The target is an acyl carrier protein from Flavobacteriaceae, a member of the family that carries growing fatty acid chains between enzymes.

Target sequence: MDYIKKTIKDFFYEFIEDIELGDEEDYFESGIVNSLFAMQLVLFIEKTFKLQLTGEDLDIKKMNTINAVVELVNKKLEKVGQE

The site is a largely helical face, with hydrophobic side chains bordered by charged ones. Our binder is a nanobody, numbered sequentially along its chain, which meets this face mainly through its CDR2 and CDR3 loops.

Starting design: QVQLVESGGGPVEAGGSLRLSCAASGRTDRIIALAWFRQAPGKEREFLSVLLLRIDLVSIADSVKGRFTMSRDPAKITVYLQMNGLKPEDTAVYYCAAKRDYRGYDLEDPRNYDDWGQGTQVTVSS

The predicted pose of the binder on its target:
């Protein structure tokens, strides 16, 4: 399991007890997490990966699964390296 | 250090409205989030709402959603809590809190906030 995915999953499991979450599972549709959790995830990502997320990045479709979040972080890190 | 000063509390009749203000001063450049909590007599502090300052994103607790809204003054580090349809159960001391570090990510947990105002009393009569 790659570092970014493991780091994100570890954060999720601090908030989601006794429930396994598939990497492609839409956790907003299932009701497992809410919009407040999304705010908490933004803070975690920004601090952990030294990134700044924008309102555009906060599209629920870009943050609705573990794999979507991993892709967002990878994409943002790729841009930091190019600048 | 951040100083937080709440205002706008007071007595109000059931069904009425109040607008609370929280003015932040001091080292406000390090504020990550500003939140509203309340504490009724004999109860623990209850999370009401939070604003992330950099991206201007707000979340409201389900218990007051539809009645309470949070906003900010774009020119200052001042946030507001608009309270409509007030009920006697809303009677409490209302607190503003500031988060300045990533000590914890649970935004509903008052222990993760660094600075607190003195509070403003809201009393809703029936």
């Amino acid at each position: 399991m790659d570092y970014i995915k493991k780091t994100i999953k570890d954060f999720f499991y601090e908030f989601i007890e006794d429930i396994e979450l598939g990497d492609e599972e839409d956790y907003f549709e299932s009701g497992i997490v809410n919009s407040l959790f999304a705010m908490q995830l933004v803070l975690f990502i920004e601090k952990t990966f030294k990134l700044q997320l924008t309102g555009e990045d906060l599209d629920i479709k870009k943050m609705n699964t573990i794999n979507a979040v991993v892709e967002l972080v990878n994409k943002k890190l790729e841009k930091v390296g190019q600048e | 250090q951040v100083q937080l000063v709440e205002s706008g509390g007071g007595p109000v009749e059931a069904g009425g409205s109040l607008r609370l203000s929280c003015a932040a001063s001091g080292r406000t450049d390090r504020i990550i989030a500003l939140a509203w909590f309340r504490q009724a007599p004999g109860k623990e502090r209850e999370f009401l709402s939070v604003l992330l300052l950099r991206i201007d994103l707000v979340s409201i607790a389900d218990s007051v959603k539809g009645r309470f809204t949070m906003s900010r003054d774009p020119a200052k580090i001042t946030v507001y809590l608009q309270m409509n349809g007030l009920k006697p159960e809303d009677t409490a001391v209302y607190y503003c809190a500031a988060k300045r570090d990533y000590r914890g990510y649970d935004l509903e947990d008052p222990r993760n906030y660094d600075d607190w105002g003195q509070g403003t009393q809201v009393t809703v009569s029936s």

Every structure and outcome here is computed, and none is measured. Each round makes one or more swaps in the best design so far, the incumbent.

We begin in CDR3, where the binder's Tyr105 rests against target Phe11, Leu43 and Phe44. Is complex formation favoured or disfavoured by Y105D?

Result: Neither; predicted formation is about the same, and the starting design stays. Aspartate keeps Phe11 and forms a salt bridge with target Lys47, which may offset the lost packing.

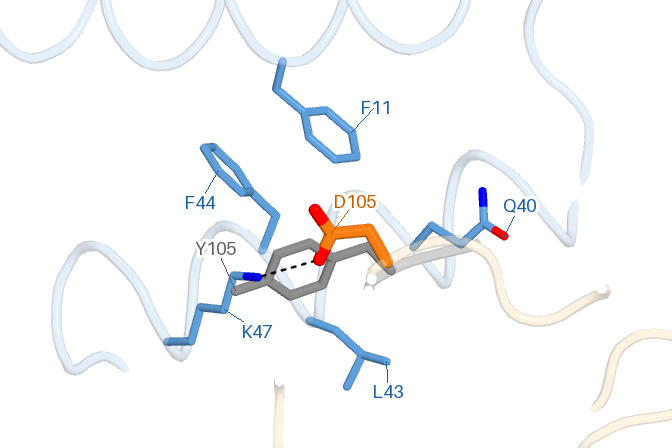
Y105D beside target Phe11, Leu43, Phe44 and Lys47, with the old side chain gray, the new one orange and the target's residues blue. Dashes in these pictures mark polar contacts in a single prediction; only those that persist from model to model count as bonds in the text.

Does Y105G, which removes that same ring and leaves no side chain, cost us anything in binding?

Result: No cost; predicted binding holds, without displacing the incumbent. Glycine only grazes target Gln40, and the binder's Phe47 leaves target Leu36. The binder's Tyr102 picks up target Phe44, perhaps covering for the missing ring.

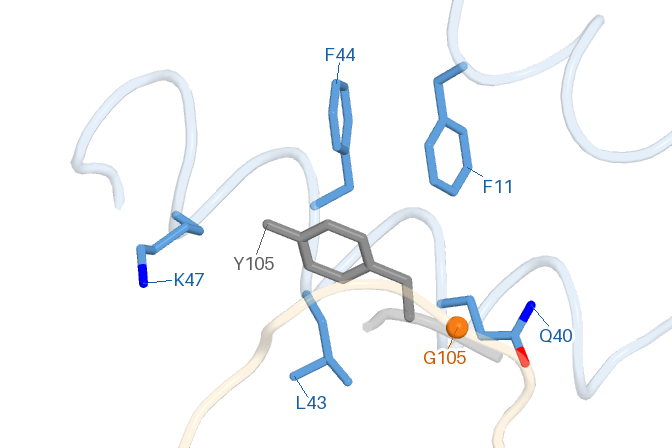
Y105G with target Phe11, Gln40, Leu43 and Phe44.

Tyr102, also in the binder's CDR3, lies against target Leu43 and Lys47. Would you rate Y102I as positive, negative or null for affinity?

Result: Null, the prediction says, so the swap is not kept. Isoleucine retains only Lys47, suggesting that this position's contact with Leu43 is dispensable.

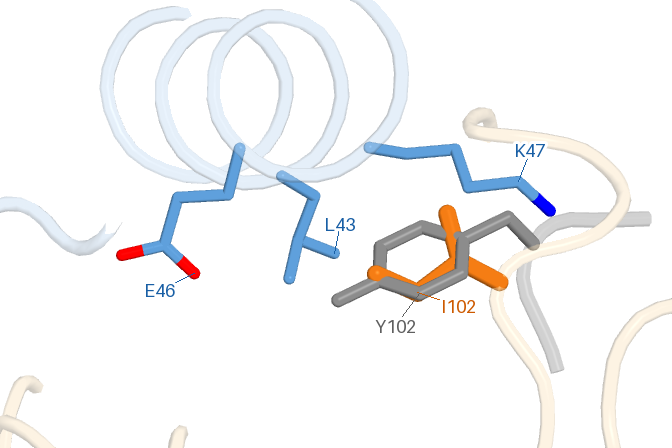
Y102I with target Leu43, Glu46 and Lys47.

In CDR2, the binder's Ile55 touches target Leu58. Is complex formation favoured or disfavoured by I55E?

Result: Favoured in the model, and this becomes the incumbent. Glutamate packs against target Val42, Glu46 and Leu58, and its backbone hydrogen-bonds to that of target Gly55. The broader contact may outweigh both the like charge of Glu46 and the loss of a hydrogen bond from the binder's Arg54 to the target Leu53 backbone.

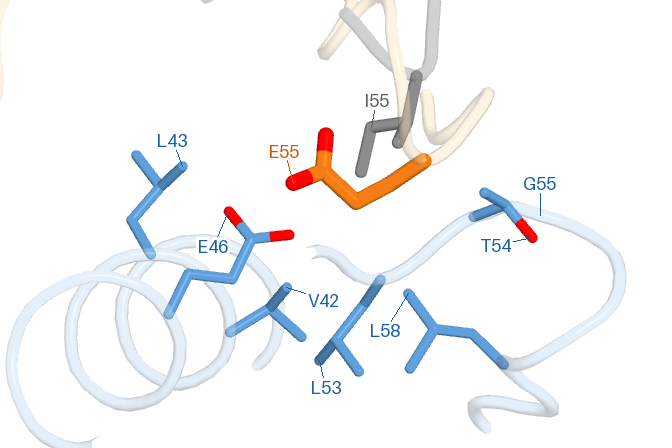
I55E with target Val42, Glu46, Gly55 and Leu58.

Nearby, the binder's Leu57 now nestles against target Met39, Leu58 and Ile60. Does L57W cost us binding?

Result: Yes, predicted binding falls sharply, and leucine stays. The variant cannot be placed on the target with confidence. Tryptophan's rigid double ring is probably too large for this spot.

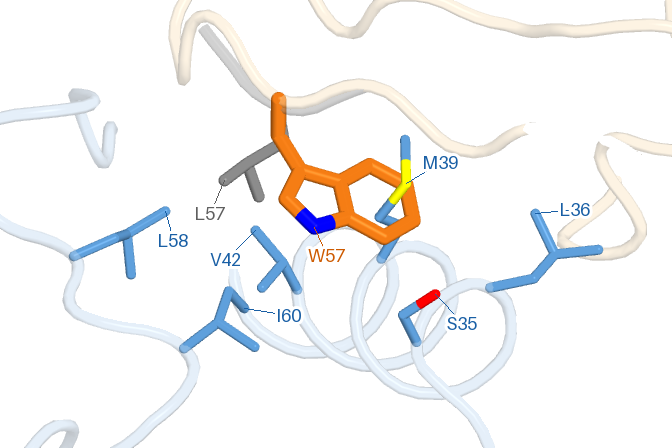
L57W laid onto the earlier design's pose, with target Met39, Val42, Leu58 and Ile60.

The binder's Arg54 forms a salt bridge with target Glu46 and leans on target Gln52 and Leu53. How would you rate R54P for affinity?

Result: Strongly negative, by prediction, so arginine stays. Proline makes no lasting contact, and the binder's Glu55 shifts from target Val42 toward Thr54 and Gly55. Losing the salt bridge probably hurts, and proline may also distort the loop.

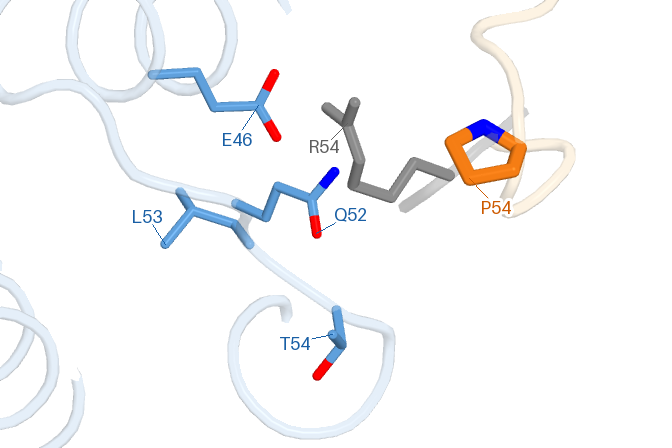
R54P with target Glu46, Gln52, Leu53 and Thr54.

Return to the binder's Leu57, on target Met39, Leu58 and Ile60, and add CDR3's Asp106, which only brushes target Gln40. Do L57M and D106N together favour or disfavour the complex?

Result: They favour it in the model, and both enter the incumbent. Methionine keeps Met39 and Leu58, while asparagine reaches target Phe15. The binder's Ile32 gains target Leu43 and Arg54 regains its hydrogen bond, though Tyr102 loses one to target Glu46. A flexible hydrophobic chain and a neutral amide plausibly suit these nonpolar surroundings, but we cannot divide the credit.

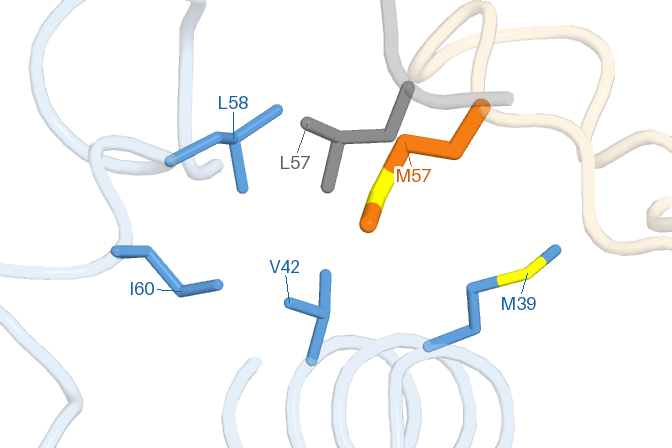
L57M with target Met39, Val42, Leu58 and Ile60.

The binder's Ile32, in CDR1, now touches target Leu43, and its Asn106 touches target Phe15. Do I32Y and N106Y cost us anything?

Result: Yes, much predicted binding is lost, and both are dropped. Tyr106 still meets Phe15, but Tyr32 finds no stable partner. The lost Leu43 contact may matter, though either ring could be responsible.

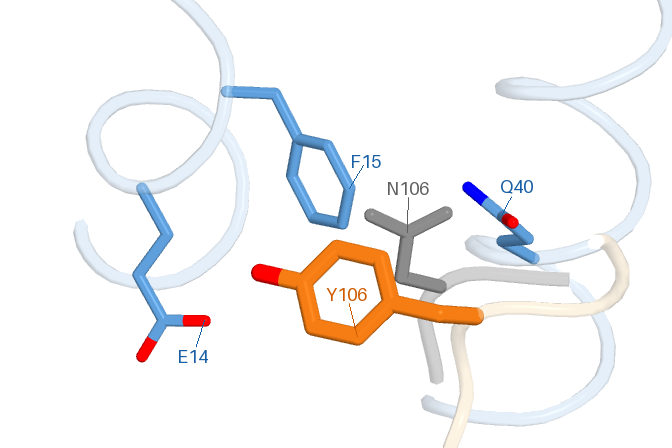
N106Y with target Glu14, Phe15 and Gln40.

The binder's Glu55 lies against target Val42 and Glu46, while its Ser59 hydrogen-bonds to target Ser35 and touches Leu36 and Met39. Is E55S with S59R positive, negative or null for affinity?

Result: Very negative, most likely, and neither is kept. Arg59 preserves the old contacts, but Ser55 only skims the target, and the binder's Ile32 and Phe47 lose their partners. Serine may be too short, or arginine's bulk may shift the pose.

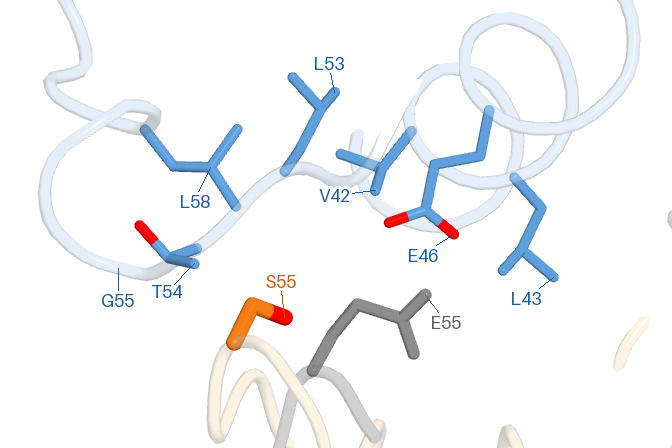
E55S with target Val42, Glu46, Leu53 and Leu58.

The binder's Met57 covers target Met39 and Leu58, and its Tyr105 covers target Phe11, Leu43 and Phe44. Is the complex favoured or disfavoured by M57N with Y105F?

Result: Heavily disfavoured in the prediction, so the incumbent stands. Phenylalanine keeps the ring's contacts and adds target Lys47, whereas Asn57 scarcely reaches Met39. Suspicion falls on the asparagine, though this pair alone cannot settle it.

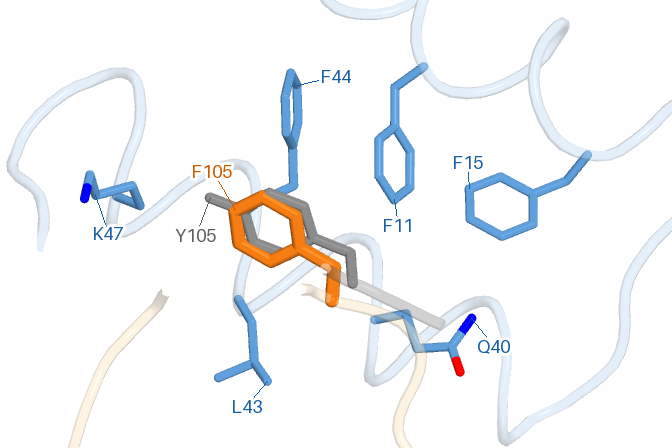
Y105F with target Phe11, Leu43, Phe44 and Lys47.

The binder's Val50 touches target Met39. Its Leu107 sits among target Leu36, Met39, Gln40 and Leu43, with a backbone hydrogen bond to Gln40. Do V50T and L107I cost us binding?

Result: Yes, a great deal in the model, and both are discarded. Threonine still touches Met39, but isoleucine loses Leu43, and the binder's Ile32 and Asn106 disengage. Either a hydroxyl beside Met39 or the altered branching at 107 could disturb the fit.

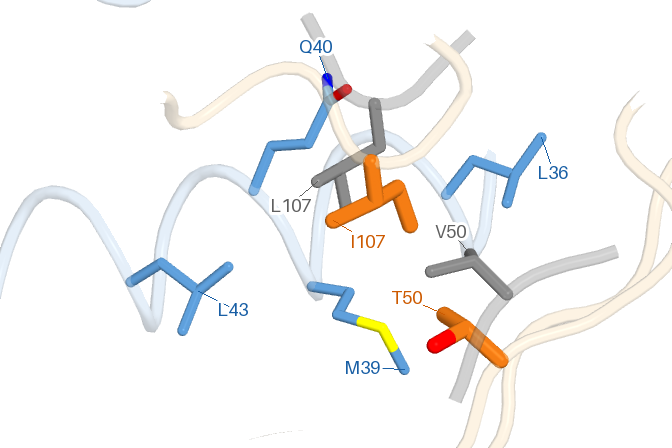
L107I and V50T with target Leu36, Met39, Gln40 and Leu43.

In CDR2, the binder's Leu52 bridges target Met39 and Leu43. How do you rate L52Y?

Result: Strongly negative for predicted affinity, so leucine remains. No reliable binding pose emerges. Tyrosine probably fits poorly in a space that suits leucine.

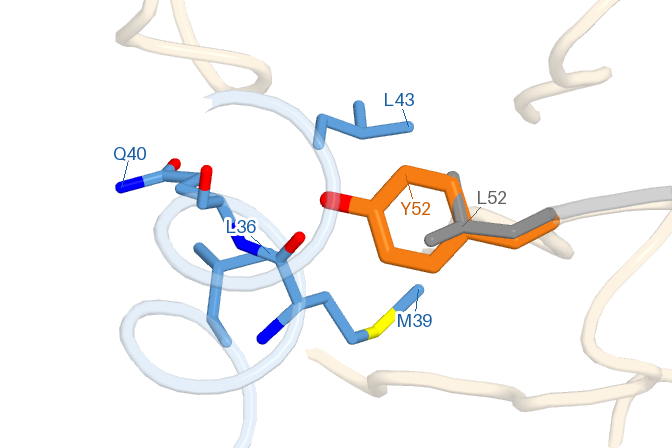
L52Y laid onto the earlier design's pose, with target Leu36, Met39, Gln40 and Leu43.

Consider again the binder's Tyr105, against target Phe11, Leu43 and Phe44. Does Y105R favour or disfavour the complex?

Result: It is predicted to disfavour it, and is not kept. Arginine touches target Phe11, Phe15 and Phe44 and forms a salt bridge with Glu14, but gives up Leu43, while the binder's Asn106 loses Phe15. Since aspartate and glycine are tolerated in the starting design, displacing that neighbour may matter more than losing the ring.

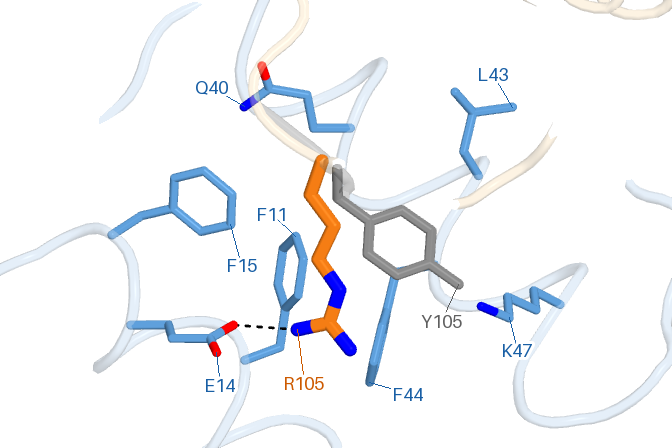
Y105R with target Phe11, Glu14, Phe15 and Phe44.

With the binder's Met57 on target Met39 and Leu58, does M57N alone cost us anything?

Result: Yes, predicted binding drops steeply, and methionine stays. Asparagine retains only Met39, and the binder's Ile32 and Asn106 lose their contacts. This swap could account for the earlier loss with Y105F; a short polar amide seems ill suited to this greasy patch.

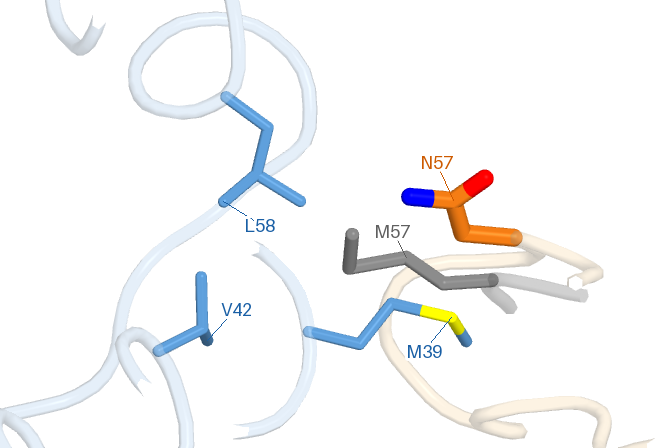
M57N with target Met39, Val42 and Leu58.

Take the binder's Leu52, on target Met39 and Leu43, and its Tyr105, on target Phe11, Leu43 and Phe44. Is L52M with Y105V positive, negative or null?

Result: Negative, most likely, and the incumbent is unchanged. Both new residues keep the old partners, and methionine adds target Val42. Yet the binder's Ile32 and Asn106 disengage, hinting at a shifted fit that we cannot assign to either swap.

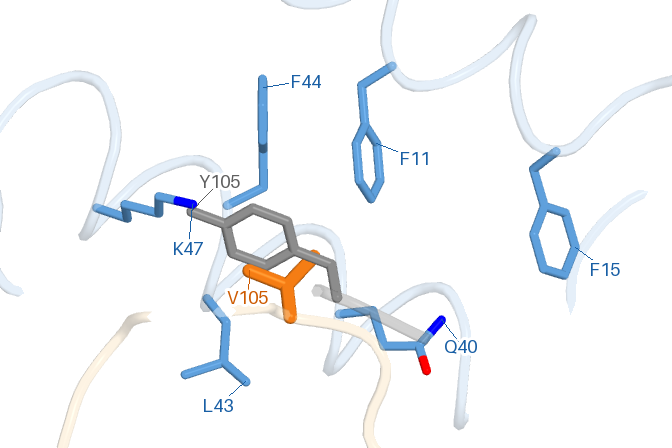
Y105V with target Phe11, Leu43 and Phe44.

The binder's Asp56 in CDR2 and Asp101 in CDR3 make no persistent contact with the target. Is complex formation favoured or disfavoured by D56G with D101N?

Result: Favoured in the model, and both join the incumbent. Neither new residue engages the target, while the binder's Met57 loses target Leu58 and Tyr102 loses target Leu43. The contacts do not explain this gain. Shedding negative charge near an acidic target could help, as could glycine's backbone freedom.

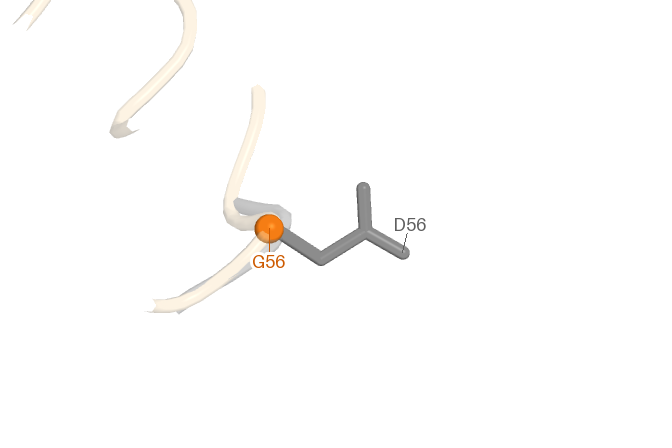
D56G, with no target residue close enough to be drawn.

The binder's Leu52 still spans target Met39 and Leu43, and its Glu55 touches target Glu46 and Leu58. Do L52T and E55Y cost us binding?

Result: Yes, the predicted loss is large, and neither is kept. Tyr55 packs widely and hydrogen-bonds to target Glu46 and the Leu53 backbone, but Thr52 loses Leu43 and the binder's Ser59 leaves Met39. Added contacts at the rim may not repay a gap at the centre, though neither swap is isolated.

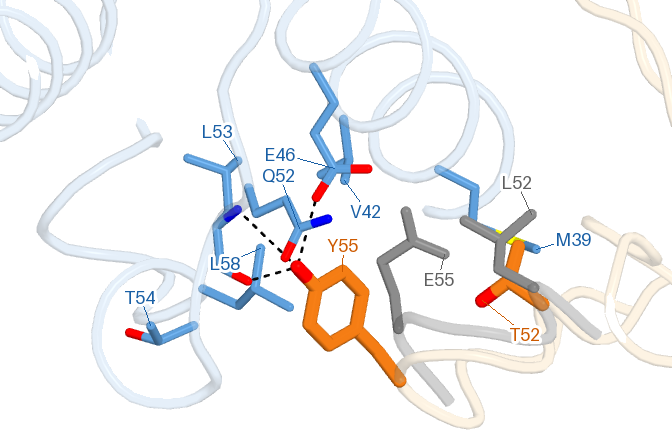
E55Y and L52T with target Met39, Val42, Glu46, Leu53 and Leu58.

How would you rate L52F alone, placing a ring where the binder's leucine meets target Met39 and Leu43?

Result: Strongly negative for predicted affinity, so leucine stays. Phenylalanine keeps both partners and adds target Val42, but the binder's Ile32, Glu55 and Ser59 lose packing. As with tyrosine, the ring probably crowds the interface.

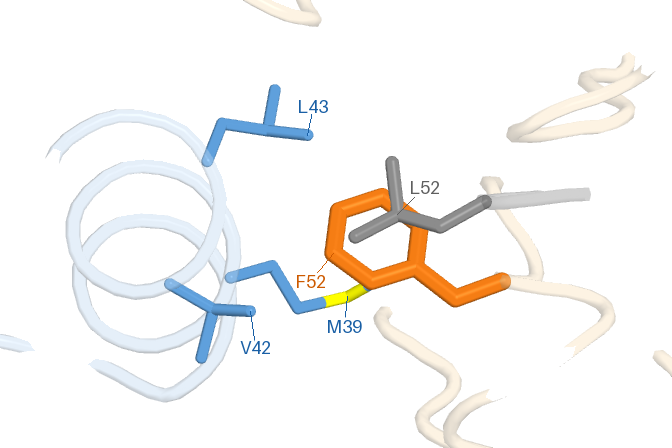
L52F with target Met39, Val42 and Leu43.

The best design overall carries I55E, D56G, L57M, D101N and D106N. It is predicted to bind far better than the starting design, with a confidently modelled interface.

Final design: QVQLVESGGGPVEAGGSLRLSCAASGRTDRIIALAWFRQAPGKEREFLSVLLLREGMVSIADSVKGRFTMSRDPAKITVYLQMNGLKPEDTAVYYCAAKRNYRGYNLEDPRNYDDWGQGTQVTVSS

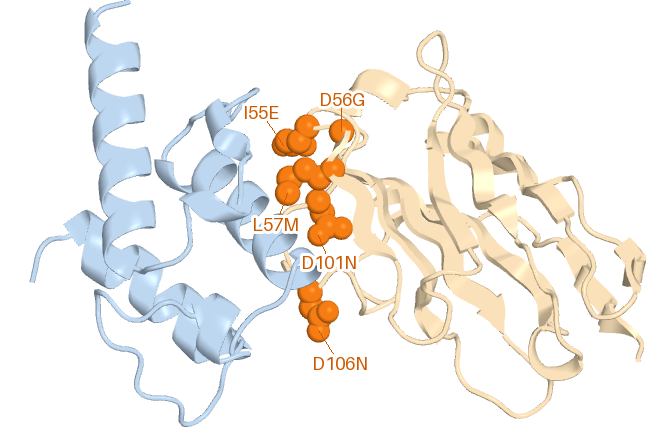
The whole final complex, with the target pale blue, the binder pale orange and the side chains that differ from the start as orange spheres.

What, then, does this target want? The predictions favour medium-sized aliphatic side chains over target Leu36, Met39 and Leu43, supplied by the binder's Ile32, Val50, Leu52, Met57 and Leu107. At the rim, they favour the binder's Arg54 paired with target Glu46, and glutamate over isoleucine at binder position 55. Replacing the binder's aspartates at 56, 101 and 106 with neutral residues accompanies predicted gains, although none is tested alone. Binder positions 102 and 105 look more forgiving, at least in the starting design.

The predictions argue against aromatic rings at binder position 52, tryptophan or asparagine at 57, proline at 54 and arginine at 105. An extra contact is no guarantee of improvement, particularly when the binder's other residues lose their hold on the hydrophobic centre.